Interviewer: We start with a 76-residue minibinder against a cupin from Paracoccus halophilus.

The target is: MSKDIMPEGTKLGPVGSEVIYENDLVRVWSLRLPAGATQDWHRHDLDYLVIPIVPSDNNVMVFADGREKPTTETPGDALWRQAGPPHKLENRGTIDYQNVLVEFKKS

The starting design is: QLFEELVLALALAMETLAETRSDRERSRRRIRASMRALGFDVEFGEFESPDVVDLVLIRDGVEYPFRLRFDDEESN

Structure prediction before any mutation:
Amino acid sequence: MSKDIMPEGTKLGPVGSEVIYENDLVRVWSLRLPAGATQDWHRHDLDYLVIPIVPSDNNVMVFADGREKPTTETPGDALWRQAGPPHKLENRGTIDYQNVLVEFKKS
Amino acid sequence: QLFEELVLALALAMETLAETRSDRERSRRRIRASMRALGFDVEFGEFESPDVVDLVLIRDGVEYPFRLRFDDEESN
């Protein structure tokens, strides 16, 4: 489908900064995303759970078709999202954002 | 380690919610059973909706409160 089309030369990166735990059921990532930074284009091929470690006021998911989805996250939240199209995550706020992300393996 | 255990507990609780999303009592019962198997007691919050479940995991007298939210599609 056209919504999965990336600009030419764009490579998809990882869904987090580092894998911190993995077993047969899940893969767990940590993400560190400084204020003003962008986590470059990535795609979630698995359903996942976002567990923010610090608050976020102005994180924005940006999709290949230009659609934007603002997110507001607070420690204590566990946010479940389905596998979906490629996006970037822009930290347009002033907080150095961190989360833990759990990918659910489909077997 | 406690952090890894909490993350895995949350993952299991959320997976259970996804499987029984339309049956609140079944979800609570299954989550309570699976959390106790992991060494946690559970207290559920008063507020619930199809997309939000509040719960507190409890072990060794320490409470770990969480808000589990489904963020399926744009605006749901």
């Amino acid at each position: 489908m056209s919504k999965d089309i990336m600009p030419e030369g764009t490579k998809l990166g990882p869904v987090g900064s580092e894998v911190i735990y993995e077993n047969d059921l899940v893969r767990v990532w940590s993400l560190r995303l400084p204020a003003g930074a962008t986590q470059d284009w990535h795609r979630h091929d698995l359903d996942y759970l976002v567990i923010p470690i610090v608050p976020s006021d102005n994180n924005v998911m940006v999709f290949a078709d230009g659609r934007e989805k603002p997110t507001t996250e607070t420690p204590g939240d566990a946010l479940w999202r389905q596998a979906g199209p490629p996006h970037k995550l822009e930290n347009r706020g002033t907080i150095d954002y961190q989360n833990v992300l759990v990918e659910f393996k489909k077997s | 380690q406690l952090f890894e255990e909490l993350v895995l507990a949350l993952a299991l609780a959320m997976e259970t919610l996804a499987e029984t999303r339309s049956d609140r009592e079944r979800s609570r019962r299954r989550i309570r059973a699976s959390m106790r198997a992991l060494g946690f007691d559970v207290e559920f919050g008063e507020f619930e909706s199809p997309d939000v479940v509040d719960l507190v995991l409890i072990r060794d007298g320490v409470e770990y409160p969480f808000r589990l939210r489904f963020d399926d599609e744009e605006s749901n």

How does it sit?

Designer: Its first helix lies across the target's strands. Binder Phe3, Val7, Leu8, Leu10, Ala11, Met14 and Glu15 cover a largely greasy surface that includes target Tyr21, Leu49, Ile51, Trp80, Val100 and Phe104. Alongside, the binder's third strand and the following loop pair with the target, with Arg67, Arg69 and Asp71 making backbone hydrogen bonds to target Gly76, Ala78 and Trp80. Every structure and binding outcome here is computed, and none is measured.

Interviewer: The first step is A11M/F70L/D72K. Ala11 rests against target Phe104, Phe70 against Trp80, and Asp72 grazes Trp80 and Gln82. Is the binder predicted to become less sticky?

Designer: Yes, far less, and it no longer has a reliable modelled placement. Methionine may crowd the helix face, or leucine may cover Trp80 poorly, but the three edits can't be separated. The start remains the incumbent, the best design so far.

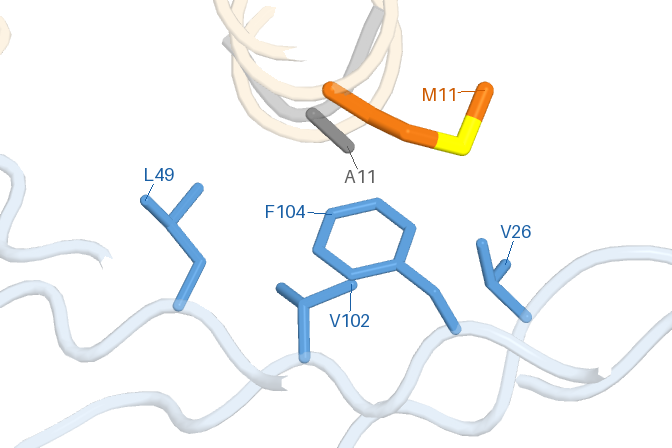
A11M near target Val26, Leu49, Val102 and Phe104, with the old side chain gray, the new one orange and target residues blue. Dashes in these pictures mark polar contacts in a single prediction; the discussion ignores those that don't recur across predictions.

Interviewer: Next is F3L/M14L/T16S. Phe3 touches target Ile53 and Val100, Met14 touches Leu49 and Trp80, and Thr16 has no lasting partner. What's the predicted verdict?

Designer: Very unfavourable, and again the binder finds no dependable position. Two hydrophobic contact residues change shape at once, which plausibly spoils the fit, though neither is tested alone.

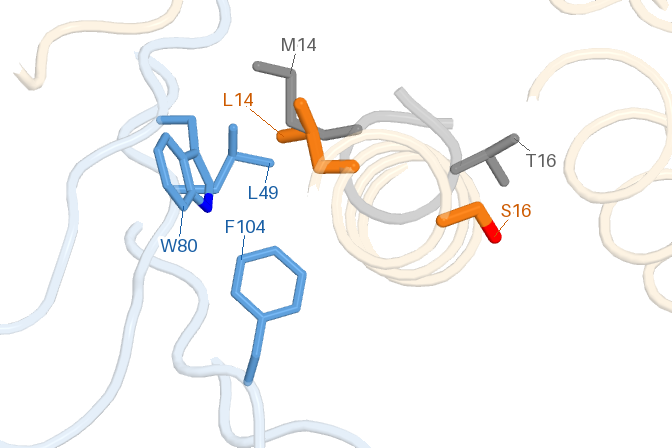
M14L and T16S with target Leu49, Trp80 and Phe104.

Interviewer: In E15Y/F66L/R69N, Glu15 starts against target Phe104 and Phe66 against Gly76. Arg69 pairs with the Ala78 and Trp80 backbone and leans on Leu79. Is binding expected to be better?

Designer: No, far worse, with no trustworthy complex to inspect. Asparagine is a poor strand former and might weaken the pairing, but the other edits could be responsible.

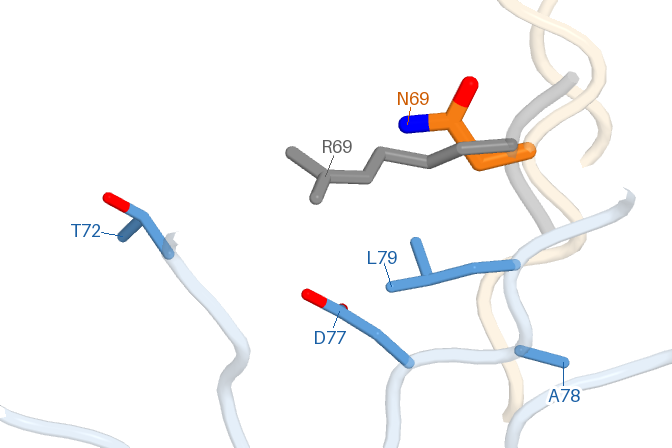
R69N with target Thr72, Asp77, Ala78 and Leu79.

Interviewer: Now R21E/F66Q/E74Q. Arg21 is off the interface, Phe66 covers target Gly76, and Glu74 brushes Lys69. Is this a predicted improvement on the incumbent?

Designer: No, a long way backward. Gln74 gains a hydrogen bond to target Arg67, but Gln66 only skims Gly76, Glu21 still has no partner, and binder Leu68 loses Ala78. The strand may be less well seated.

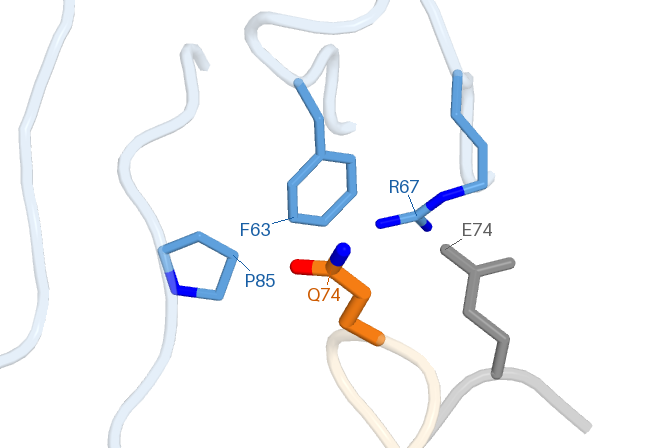
E74Q with target Phe63, Arg67 and Pro85, the old binder overlaid on the new pose.

Interviewer: Take L68N alone. Leu68 lies against target Ala78. Does modelled stickiness drop?

Designer: Yes, sharply. Asn68 still touches Ala78, and the helix even adds contacts, Leu10 with Ala78 and Ala11 with Val102, so the contacts don't explain it. I suspect a polar amide is costly in a sheltered spot that suits leucine.

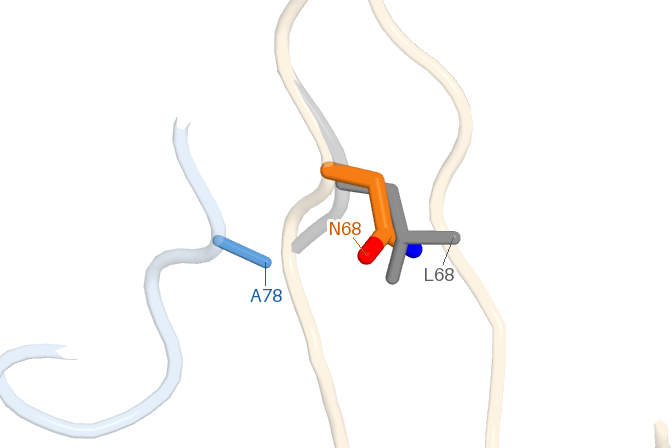
L68N beside target Ala78.

Interviewer: Then E4L. Glu4 only grazes target Ile20 and Tyr21. How would you judge its predicted effect?

Designer: Favourable; computed binding goes up. Leu4 settles against Tyr21, and binder Ala11 picks up Val102. The aromatic ring probably suits a side chain that lies against it better than a carboxylate that hovers nearby. This becomes the incumbent.

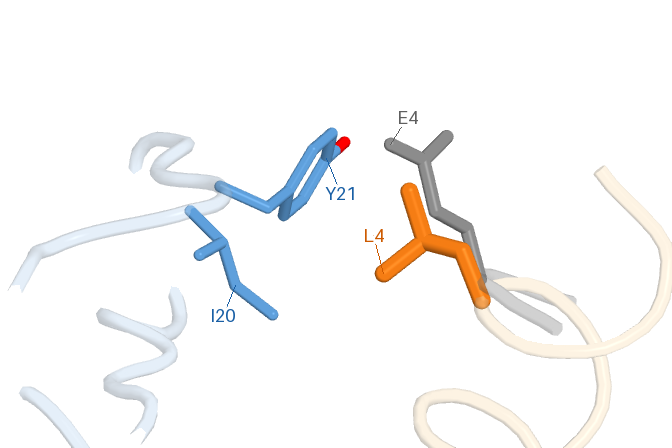
E4L with target Ile20 and Tyr21.

Interviewer: With A11V, the alanine being replaced touches target Val102 and Phe104. Does the binder do better in the prediction?

Designer: No, worse. Val11 keeps both partners, while binder Leu68 loses Ala78. Room seems limited here, so a branched side chain may nudge the binder out of place. That would fit the earlier methionine variant too. Alanine stays.

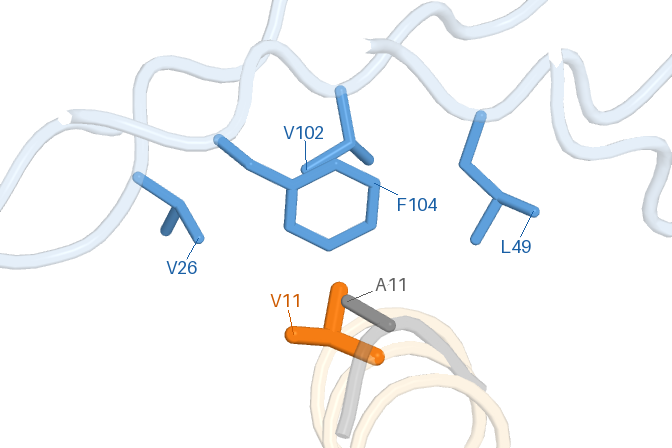
A11V with target Val26, Leu49, Val102 and Phe104.

Interviewer: R26A changes an arginine in the second helix that has no persistent target contact. Is it expected to beat the incumbent?

Designer: No, it's on par. Ala26 doesn't reach the target either, so the position probably matters little to the interface. The edit isn't kept.

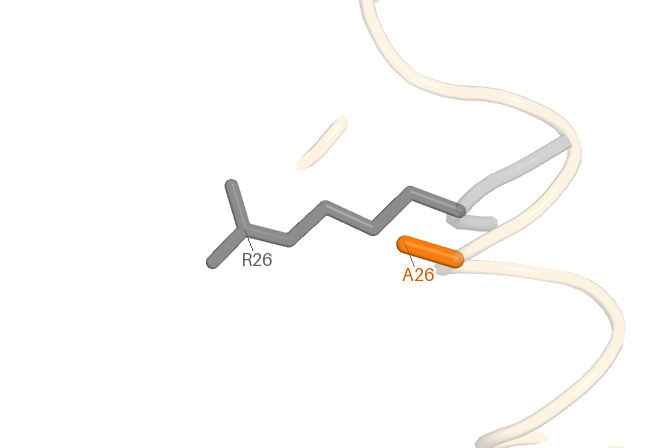
R26A, with no target residue near enough to draw.

Interviewer: Consider A11V/A18E/L68F. Ala11 meets target Val102 and Phe104, Ala18 has no steady partner, and Leu68 meets Ala78. Is the modelled binder less sticky?

Designer: Yes, much less. Val11 holds Val102 but lets go of Phe104, which binder Met14 now touches. Glu18 reaches Trp80, and Phe68 stays on Ala78. Binder Val7 loses Ile51, and Asp71 loses its salt bridge to Lys69 and its packing against Arg81. Added bulk may shift the whole binder. A11V is already unfavourable alone, and the others' share is unclear.

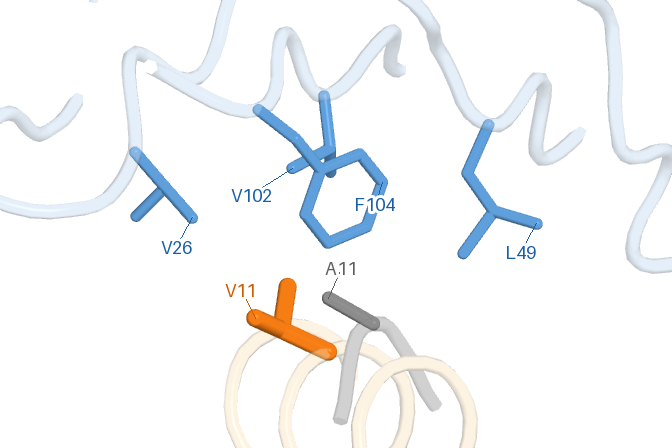
A11V with target Val26, Leu49, Val102 and Phe104.

Interviewer: Next, E15R/A18V/E73L. Glu15 lies against target Phe104, Ala18 makes no lasting contact, and Glu73 brushes Lys69. What verdict does the prediction give?

Designer: Favourable; binding is expected to rise. Arg15 only skims Leu25 and Phe104, but Val18 reaches Trp80. Leu73 nestles among Met61, Lys69 and Arg81, and its backbone hydrogen-bonds to target Arg67. Lysine and arginine have greasy stems that a leucine can lie against. The new hydrophobic contacts are the likely help, though no edit is isolated. All three join E4L in the incumbent.

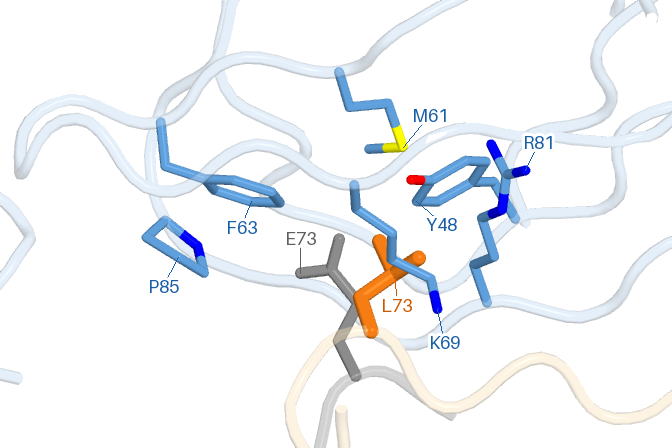
E73L with target Tyr48, Met61, Phe63, Lys69, Arg81 and Pro85.

Interviewer: Now L4Y/R15E/R69I. Leu4 touches target Tyr21, Arg15 skims Leu25 and Phe104, and Arg69 has its backbone pairing and Leu79. Is computed binding better?

Designer: No, about the same. Tyr4 touches Ile20 and Tyr21, and Glu15 returns to Phe104. Ile69 keeps the pairing and lies against Asp77 and Leu79. Binder Asp71 adds Leu79, and the Ser75 backbone bonds to target Lys69. These positions seem tolerant, unless the effects cancel. The incumbent stands.

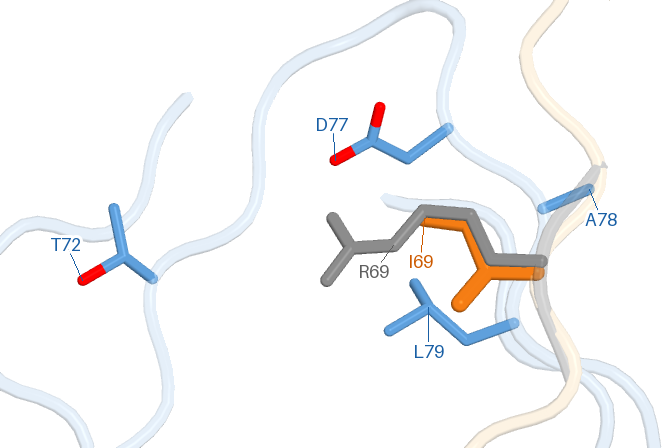
R69I with target Thr72, Asp77, Ala78 and Leu79.

Interviewer: F66V replaces the ring lying over target Gly76. Does the prediction put it ahead of the incumbent?

Designer: No, level with it. Val66 hardly reaches Gly76 and binder Leu68 loses Ala78, while binder Arg69 bonds to the Thr72 backbone and Asp71 touches Leu79. So the ring looks dispensable, and losing the Ala78 contact can't by itself explain the earlier drops. We keep Phe66.

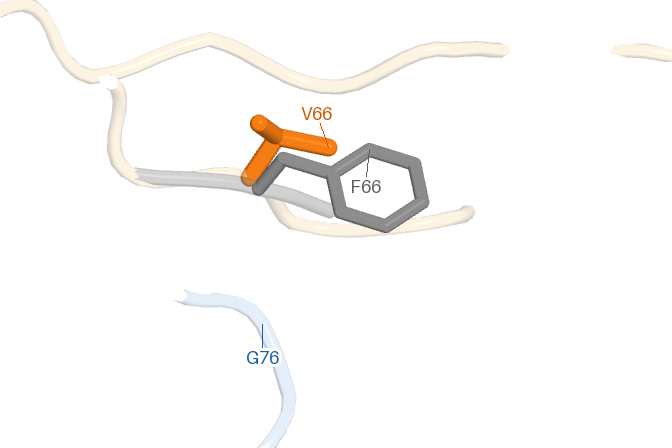
F66V beside target Gly76.

Interviewer: What about L8W/M14F/R69Y? Leu8 touches target Tyr21, Met14 touches Leu49 and Trp80, and Arg69 pairs with the strand beside Leu79. Is stickiness predicted to fall?

Designer: Yes, it falls. Trp8 leaves Tyr21 for Leu25 and Val26. Phe14 adds Ala78 to its partners, Tyr69 keeps the pairing and adds Asp77, and binder Asp71 touches Leu79. Large rings may touch more while fitting less well, but I can't single one out.

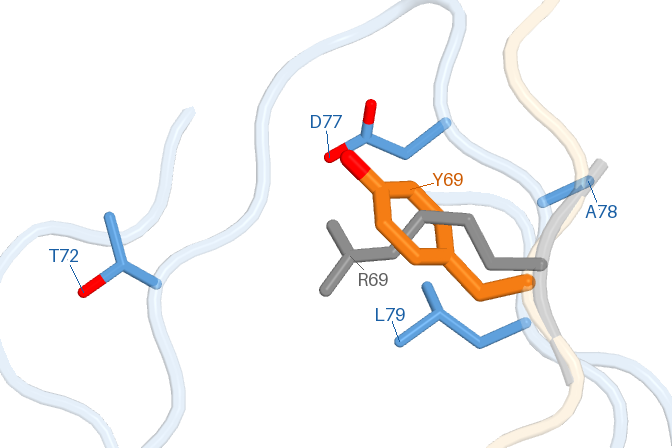
R69Y with target Thr72, Asp77, Ala78 and Leu79.

Interviewer: In L4M/M14W/P65Q, Leu4 begins on target Tyr21, Met14 on Leu49 and Trp80, and Pro65 just brushes Gly76. Your verdict on modelled binding?

Designer: Strongly unfavourable. Met4 touches Ile20 and Tyr21, Trp14 keeps both partners and bonds to the Ala78 backbone, and Gln65 still only brushes Gly76. The contacts give no clear cause. Every replacement of Met14 so far is in a losing combination, which hints that its flexible chain fits best.

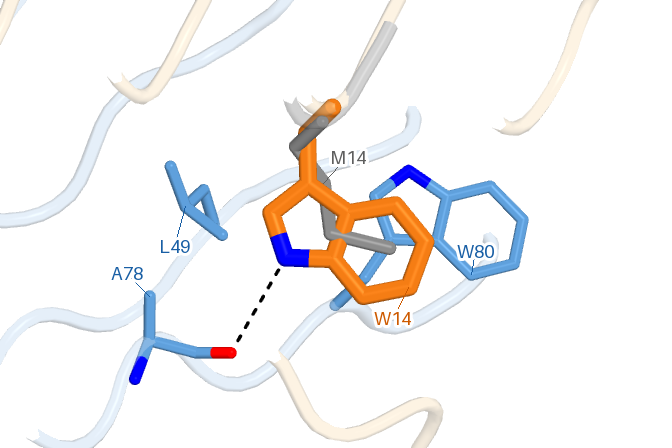
M14W with target Leu49, Ala78 and Trp80.

Interviewer: Then R69K alone. Arg69 bonds through its backbone to target Ala78 and Trp80 and leans on Leu79. Should we expect better binding?

Designer: No, predicted binding is much the same. Lys69 keeps all that and adds a salt bridge to Asp77. An exposed charge pair often gains little against water, and the backbone pairing probably matters more. Arginine stays.

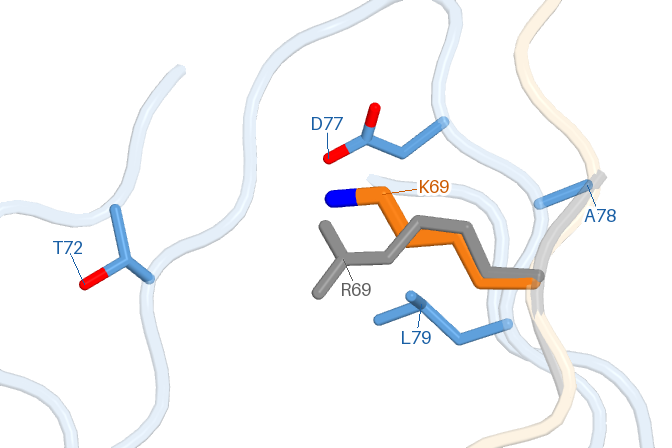
R69K with target Thr72, Asp77, Ala78 and Leu79.

Interviewer: Take L8I/L68Q/D71E. Leu8 touches target Tyr21 and Leu68 touches Ala78. Asp71 pairs with the Trp80 backbone and lies against Arg81, forming a salt bridge. Is this a computed improvement over the incumbent?

Designer: No, it moves backward. Ile8 and Gln68 keep their partners, and Glu71 keeps the backbone bond and salt bridge while lying against Leu79 in place of Arg81. Given L68N, another amide at 68 is my suspect, though this step doesn't isolate it.

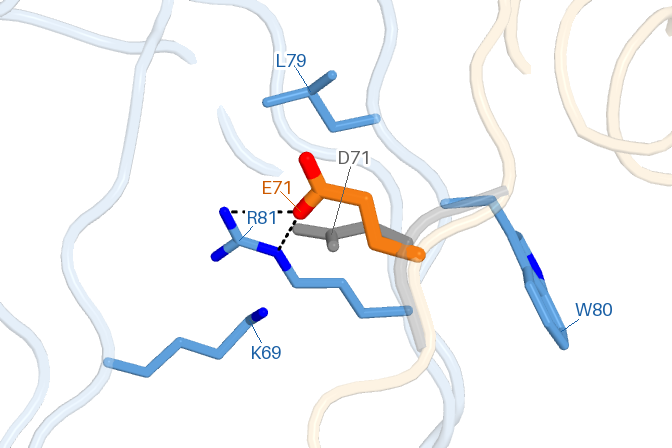
D71E with target Lys69, Leu79, Trp80 and Arg81.

Interviewer: L4R changes the leucine against target Tyr21. Does the binder lose stickiness in the prediction?

Designer: No, it's about equally sticky. Arg4 also lies against Tyr21, as its long stem and flat head allow. So the earlier gain probably comes from covering the ring or removing glutamate, and doesn't require leucine. The incumbent is unchanged.

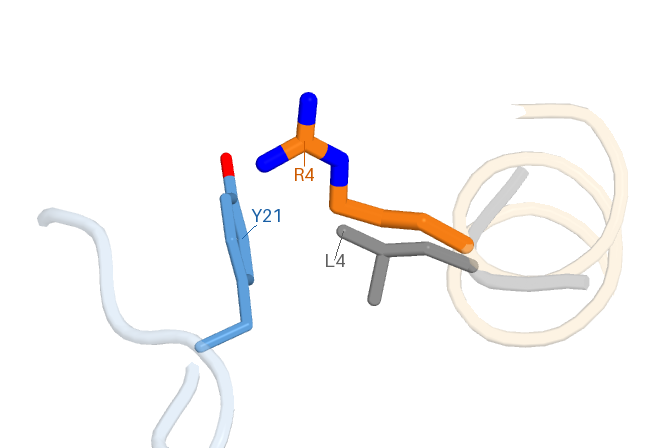
L4R beside target Tyr21.

Interviewer: And L10F, where Leu10 rests against target Ile51? What's the verdict on expected binding?

Designer: Unfavourable; it's predicted to go down a great deal. Phe10 only grazes Leu49 and Ile51, and binder Leu68 loses Ala78. The rigid ring probably can't fit where leucine does, so a larger side chain ends up making poorer contact.

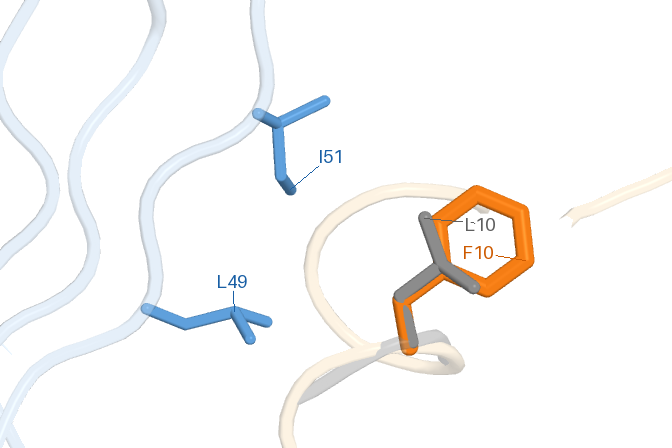
L10F with target Leu49 and Ile51.

Interviewer: Which design comes out best overall?

Designer: The one carrying E4L/E15R/A18V/E73L. It is predicted to bind better than the start, with a confidently modelled interface.

Its sequence is: QLFLELVLALALAMRTLVETRSDRERSRRRIRASMRALGFDVEFGEFESPDVVDLVLIRDGVEYPFRLRFDDLESN

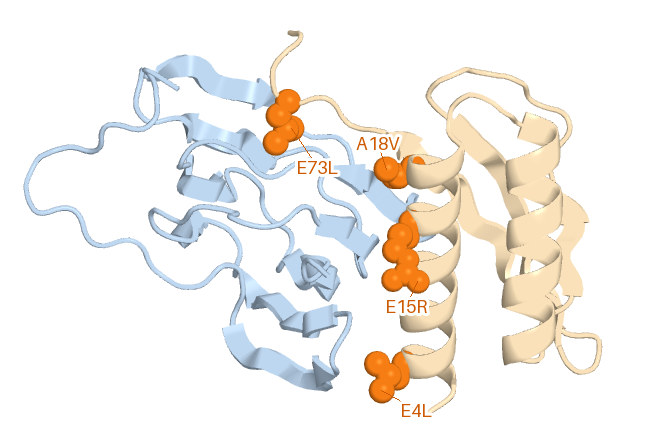
The final complex, with the target pale blue, the binder pale orange and side chains that differ from the start as orange spheres.

Interviewer: So what does this target want from a binder?

Designer: The predictions favour a closely fitted hydrophobic helix beside a paired strand. On the helix, that means Phe3 and Val7 over target Ile53, Ile51 and Val100, Leu8 on Tyr21, Leu10 on Ile51, a small Ala11 against Phe104, and flexible Met14 between Leu49 and Trp80. The single edits at 10 and 11 give the clearest evidence.

Along the strand and loop, they favour backbone pairing through binder positions 67, 69 and 71, with Leu68 by target Ala78, Phe70 by Trp80, and an acid at 71 facing Arg81. Position 66 accepts valine, and 69 accepts lysine and probably isoleucine.

The predicted gains come at the edges. Position 4 does well with leucine or arginine against Tyr21. Val18 on Trp80 and Leu73 among Met61, Lys69 and Arg81 are favoured together, in a set that also includes Arg15.

The predictions argue against extra bulk at 10 and 11, a polar amide at 68 and, less certainly, replacing Met14. They also warn against trusting an added hydrogen bond or salt bridge to make up for a poorer fit.